Q: The target is a winged helix-turn-helix transcriptional regulator from Myxococcia.

Target sequence: MSPRVTSRRVSAPPFPLFSQDTFCQKGAEIIKALAHPLRLRIAARLAASPATVGTLADELGIAQATVSQQLAILRARNLVGPARAGERGPYRILERRVRHMLNCLHGCIQERIRGERS

Starting binder sequence: MSESELFNEWFKKLLRNAAKEVTKTFEEAMKKFTPEQKEIVQQAYNEFMKFIDYLLEADLSEEKKLGYLYAVFSFMDEFDKLLEKFEEENQ

Modelled complex:
Amino acid sequence: MSPRVTSRRVSAPPFPLFSQDTFCQKGAEIIKALAHPLRLRIAARLAASPATVGTLADELGIAQATVSQQLAILRARNLVGPARAGERGPYRILERRVRHMLNCLHGCIQERIRGERS
Amino acid sequence: MSESELFNEWFKKLLRNAAKEVTKTFEEAMKKFTPEQKEIVQQAYNEFMKFIDYLLEADLSEEKKLGYLYAVFSFMDEFDKLLEKFEEENQ
């Protein structure tokens, strides 16, 4: 591609904020929080409806302490949280971008399963 | 395939699936909004696709790729908000 340069301009990405390492680090931490098998299962379940730690533990077949630990990781990134402030009630997805992430991942996994049944 | 090659494959698949999702929503918007709204949606769509094209070609570290995926999903959320705003205006 020939650069269309009037003078000392440097080609830059469309989103200049990405030149900031802090933004990329924050984004990477959020993606890494979802890039774990158990956390993906928890997030996917919460995307359908709010659920308690007990419900998640029962449905996923794991200890409540383990679910609580994984929820803490997601909560630290503001991806999930209690449905009502100050309660130990159900958790819900806080971050709408989590739904886009899950949809894209679900599509990728479906394509891989269909192509990799060998 | 190495772990690095698997990550790069997943990165590109995620970008292509994000592009498919936004394109579907874009095509639906073009059927129902006013000409002025369509122009704004078209501009947002074009900027998104330029960003996807950049990411598919850029030589980036894995850390920066993860950061850019976050930006892709942020843009998708803002795109949905834009469409919701226009749907409310038309009601």

A: Every structure and binding outcome here is computed, not measured.

Q: The starting design is the current lead. It has no reliable pose, so its residues have no assignable contacts. How does K81I, in binder helix 3, stack up against it on predicted binding?

A: Roughly level. Trading a positive charge for a branched hydrocarbon leaves the pose uncertain.

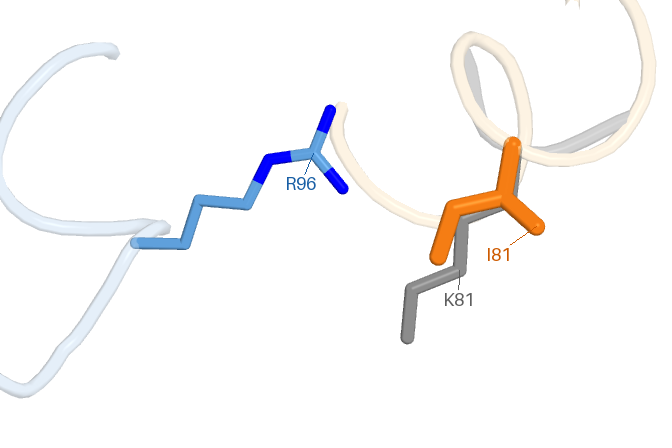
K81I near target R96, with the old binder laid onto the new pose; in close-ups the old side chain is gray, the new one orange and target residues blue. The close-ups each come from a single predicted structure, whose polar contacts are dashed; the description keeps to bonds found in a majority of the models.

Q: What would you anticipate from S74T, also in helix 3?

A: Essentially no predicted change. Threonine keeps the hydroxyl and adds a methyl group, but no convincing pose emerges.

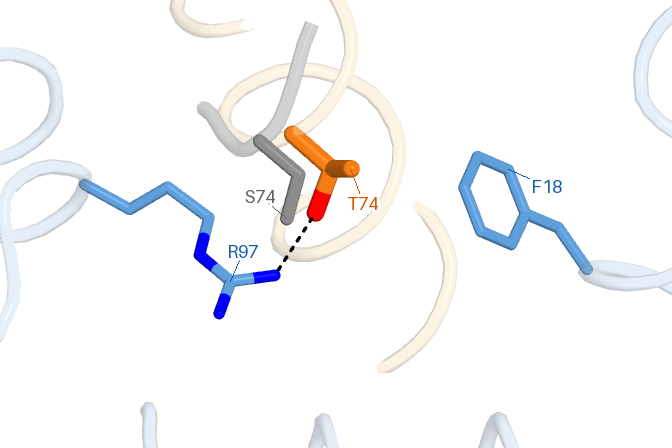
S74T with target F18 and R97.

Q: Would swapping the current lead for Y68F, in the same helix, improve binding?

A: No, it is predicted to be a lateral move. The ring loses its hydroxyl, and the binder's placement stays unresolved.

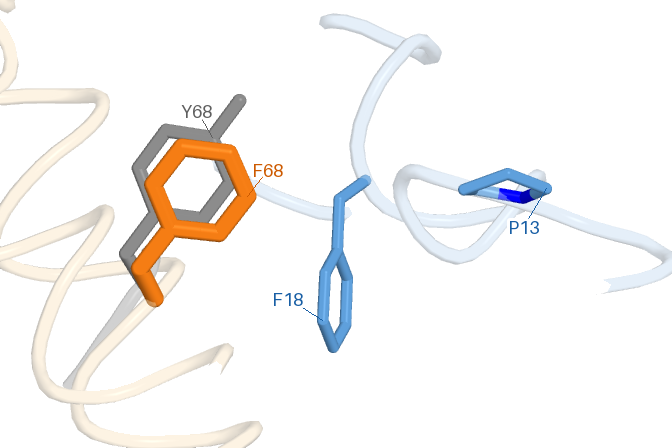
Y68F with target P13 and F18.

Q: Can K13Q, in helix 1, be regarded as beneficial?

A: No, it is computed to be inconsequential. A neutral amide replaces a positive charge without settling the pose.

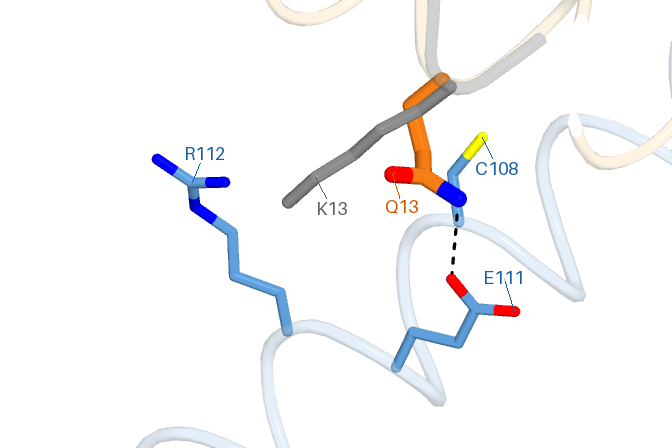
K13Q with target C108, E111 and R112.

Q: Is the binder worse with L69E and D77E together in helix 3?

A: Yes, it is predicted to bind worse, still without a dependable pose. One replacement charges a hydrophobic position and the other lengthens an acid, but their effects cannot be separated.

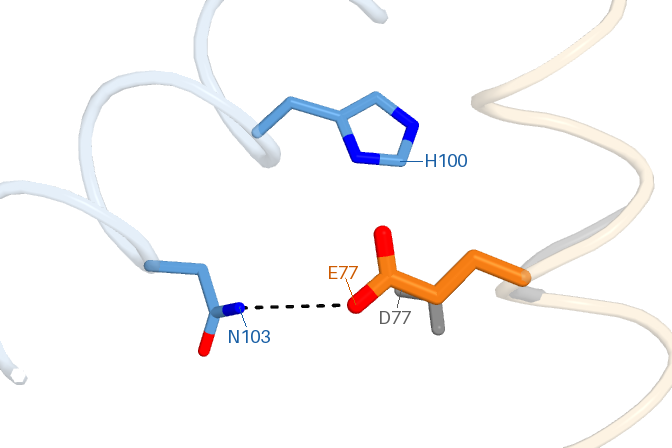
D77E near target H100 and N103, with the old binder laid onto the new pose.

Q: Judge Y70R, in helix 3: does binding drop?

A: Yes, predicted binding drops. A flexible cation replaces an aromatic ring, though no trustworthy contacts exist to explain the loss.

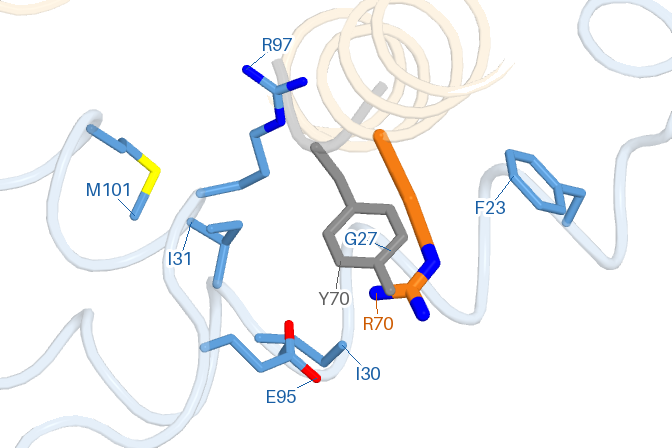
Y70R with target residues including F23, I31, R97 and M101.

Q: How does Y70D stack up against the current lead?

A: Behind it in the predictions, again with an uncertain pose. Since either charge does harm, the position may need tyrosine's largely nonpolar ring.

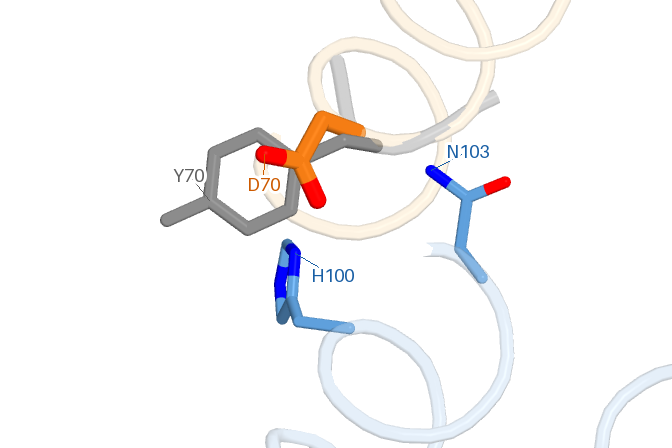
Y70D near target H100 and N103, with the old binder laid onto the new pose.

Q: What would you anticipate from A18N, in helix 1?

A: A predicted decline, with no reliable pose. Asparagine suits helices less well than alanine, which might contribute.

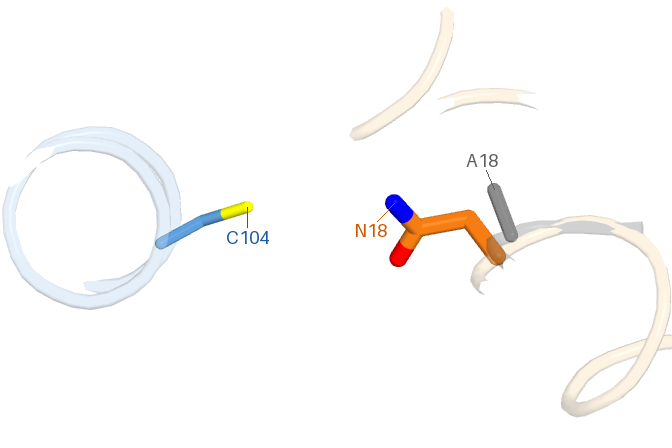
A18N near target C104, with the old binder laid onto the new pose.

Q: Would switching to F73W, in helix 3, improve binding?

A: No, the modelled change is lateral. The larger aromatic ring leaves the binder's placement in doubt.

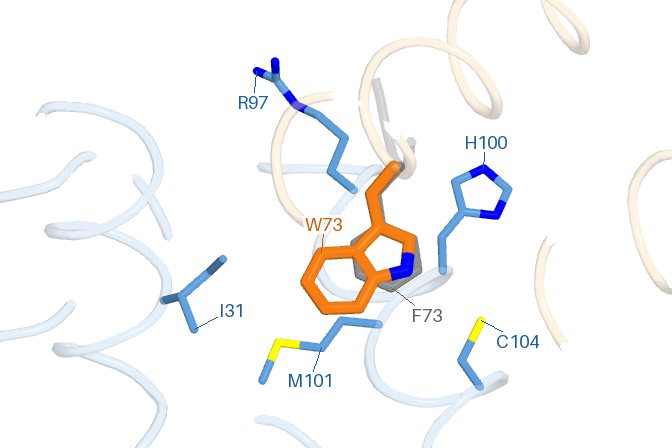
F73W with target I31, R97, H100, M101 and C104.

Q: Can L14V, in helix 1, be regarded as beneficial?

A: Yes, the predicted benefit is large, and this mutant becomes the current lead. A well-defined pose appears, with binder V14 resting against target C104 and L105. Valine is hydrophobic like leucine but shorter, so it plausibly covers this nonpolar patch while letting the helix sit closer.

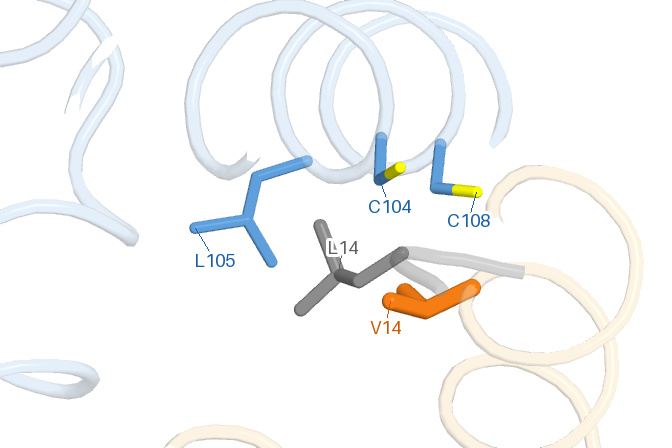
L14V with target C104, L105 and C108.

Q: Is the binder worse after V14N, which replaces that valine beside target C104 and L105?

A: Yes, it is predicted to bind far worse, and the pose becomes unreliable. Asparagine is similar in size, but its amide is costly to bury without hydrogen-bond partners. Taken with leucine, this suggests the position needs to be both compact and nonpolar.

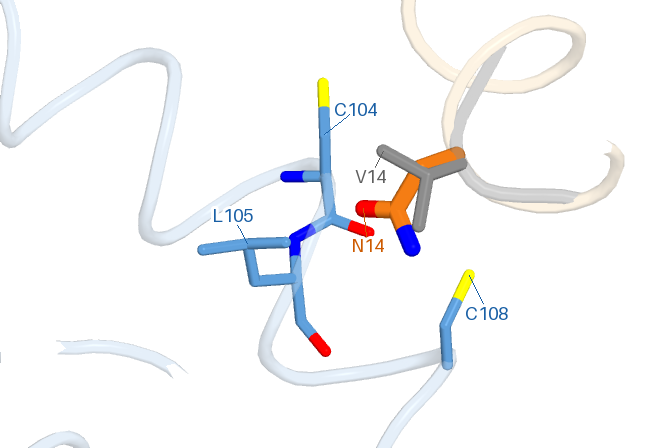
V14N with target C104, L105 and C108, the mutant laid onto the earlier design's pose.

Q: In helix 3, binder Y70 lies against target F23, G27, I30, I31, R97 and M101 and hydrogen-bonds to R97, while binder E84 forms a salt bridge with target R96. Judge Y70A with E84L: does binding drop?

A: Yes, predicted binding drops steeply, and no credible pose remains. Alanine cannot fill the ring's space, and leucine cannot pair with arginine. The earlier losses at position 70 make Y70A a suspect, but this mutant cannot apportion the blame.

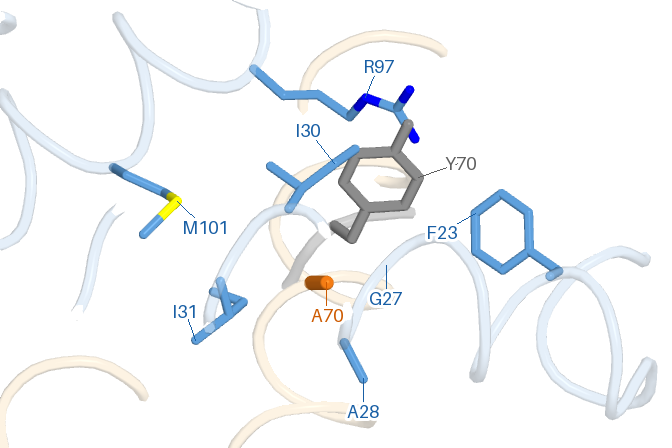
Y70A with target residues including F23, I30, I31, R97 and M101.

Q: Binder S74 now hydrogen-bonds to target R97. How does S74T stack up against the current lead, which carries V14?

A: Ahead of it in predicted binding, so it becomes the current lead. T74 keeps the hydrogen bond and also touches target F18. The pose shifts, and binder Y68 gains contact with target C24. The extra methyl probably improves the fit while the hydroxyl goes on serving the arginine. The same replacement makes no real difference in the starting design, which suggests it needs an established interface to pay off.

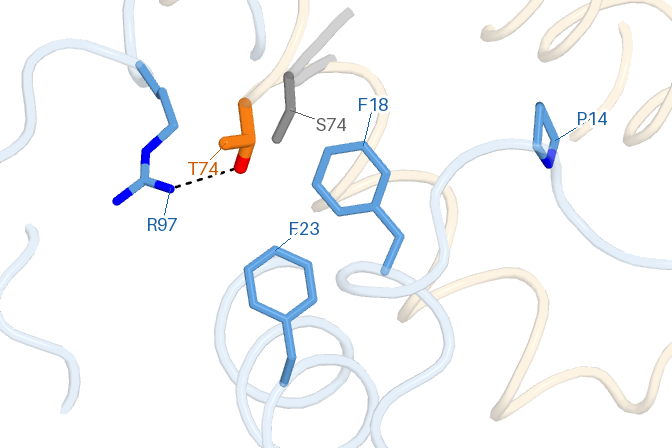
S74T with target P14, F18, F23 and R97.

Q: With that threonine touching target F18 and bonding to R97, what would you anticipate from T74K?

A: A large predicted decline. K74 lies against target L17 and R97, bringing its positive charge close to the arginine's. Elsewhere, binder K81 ends up near the similarly charged target R96, binder E84 loses its salt bridge to R96, and binder L69 loses contact with target I31. Repulsion and extra length likely unsettle the helix where a small hydroxyl-bearing residue fits.

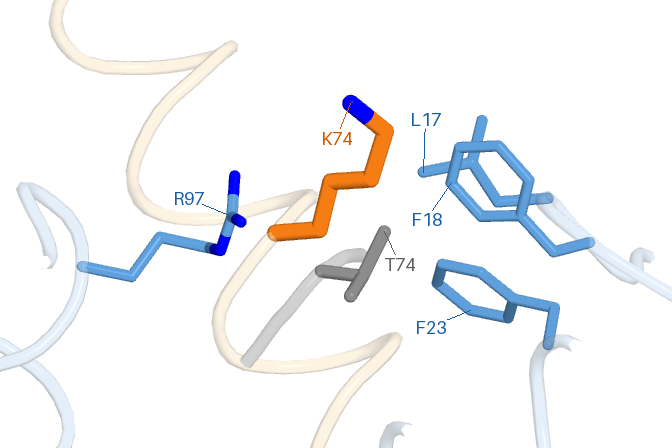
T74K with target L17, F18, F23 and R97.

Q: Binder E21, in helix 1, hydrogen-bonds to target H100. Would swapping the current lead for E21K improve binding?

A: No, it is a major predicted setback, leaving no dependable pose. Glutamate can accept a hydrogen bond from histidine, whereas a charged lysine cannot. The added positive charge may also be unwelcome on a target helix that carries R96, R97 and R99.

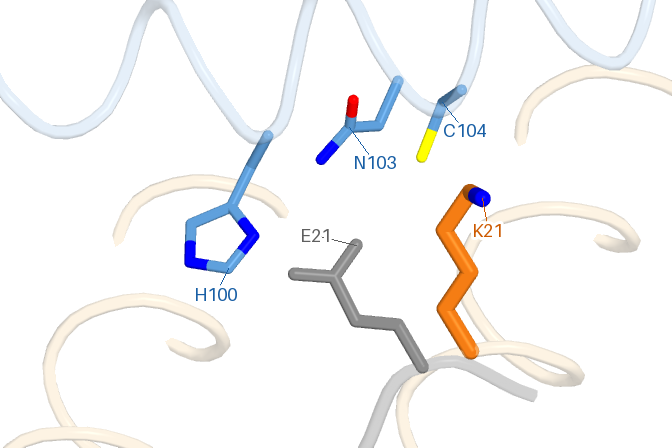
E21K with target H100, N103 and C104.

Q: Binder L6, in helix 1, has no lasting contact with the target, and binder F75, in helix 3, touches target F15. Can L6K with F75M be regarded as beneficial?

A: Yes, the pair is predicted to be beneficial, and both replacements pass into the current lead. M75 reaches target F18 as well as F15, while K6 makes no persistent contact. The gain comes despite the loss of a salt bridge between binder K13 and target E111. Flexible methionine may adapt better to the two rings, and lysine may suit a position facing solvent, but neither can be credited alone.

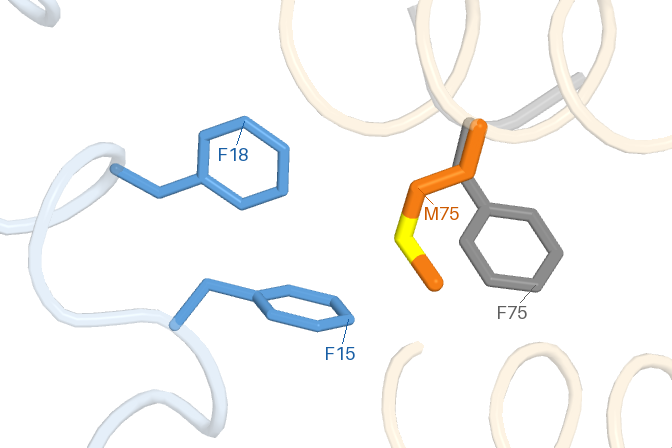
F75M with target F15 and F18.

Q: Binder F73 nestles against target I31, H100, M101, C104 and L105. Is the binder worse after F73L?

A: Yes, it is expected to bind much worse. Of those partners, L73 keeps only H100 and M101, and binder E63 also loses contact with target A28. Leucine seems too small to span the patch. Tryptophan's neutral result is compatible with a need for a broad ring, though it comes from a design with no settled pose.

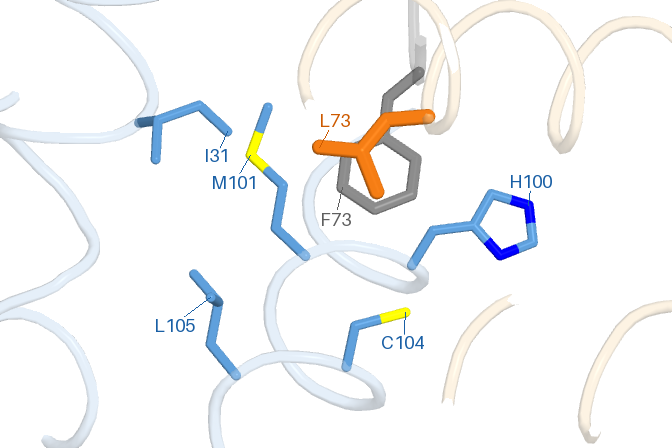
F73L with target I31, H100, M101, C104 and L105.

Q: Which design comes out best overall?

A: The one carrying L6K, L14V, S74T and F75M. It is predicted to bind far better than the starting design, with a confidently modelled interface.

Final binder sequence: MSESEKFNEWFKKVLRNAAKEVTKTFEEAMKKFTPEQKEIVQQAYNEFMKFIDYLLEADLSEEKKLGYLYAVFTMMDEFDKLLEKFEEENQ

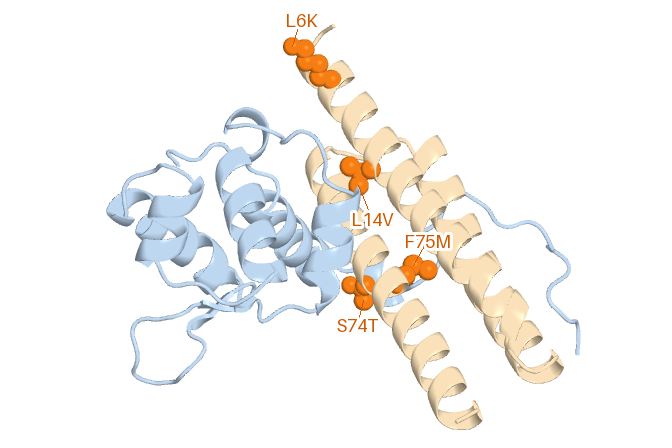
The final complex, with the target pale blue, the binder pale orange and the side chains that differ from the start as orange spheres.

Q: What does this target want from a binder?

A: The predictions favor a hydrophobic core built mainly on binder helix 3, with polar partners for the target's arginines and histidine. Binder Y70 and F73 supply broad aromatic rings around target I31 and M101, with the tyrosine also bonding to R97. In helix 1, position 14 does best with a compact nonpolar side chain against target C104 and L105, while neighboring binder W10 covers target L105 and I109.

A second hydrophobic patch, around target P13, P14, F15 and F18, is covered by binder F51, Y54, Y68, A71 and M75, although these contacts are mostly untested individually. At binder position 74, the predictions favor a small hydroxyl-bearing residue, preferably threonine, whose hydrogen bond to target R97 persists in the final model even though its contact with F18 does not.

Acidic binder residues suit the target's basic helix: E21 bonds to H100, D77 and E84 pair with R96, and D80 engages R99 and H100. Among these, only E21 has a single replacement supporting its importance.

The predictions argue against lysine at binder positions 21 and 74, either charge at 70, a smaller side chain such as leucine at 73, and a polar or longer one at 14. They also suggest that a replacement that looks neutral before the binder has a defined pose deserves another look once it has one.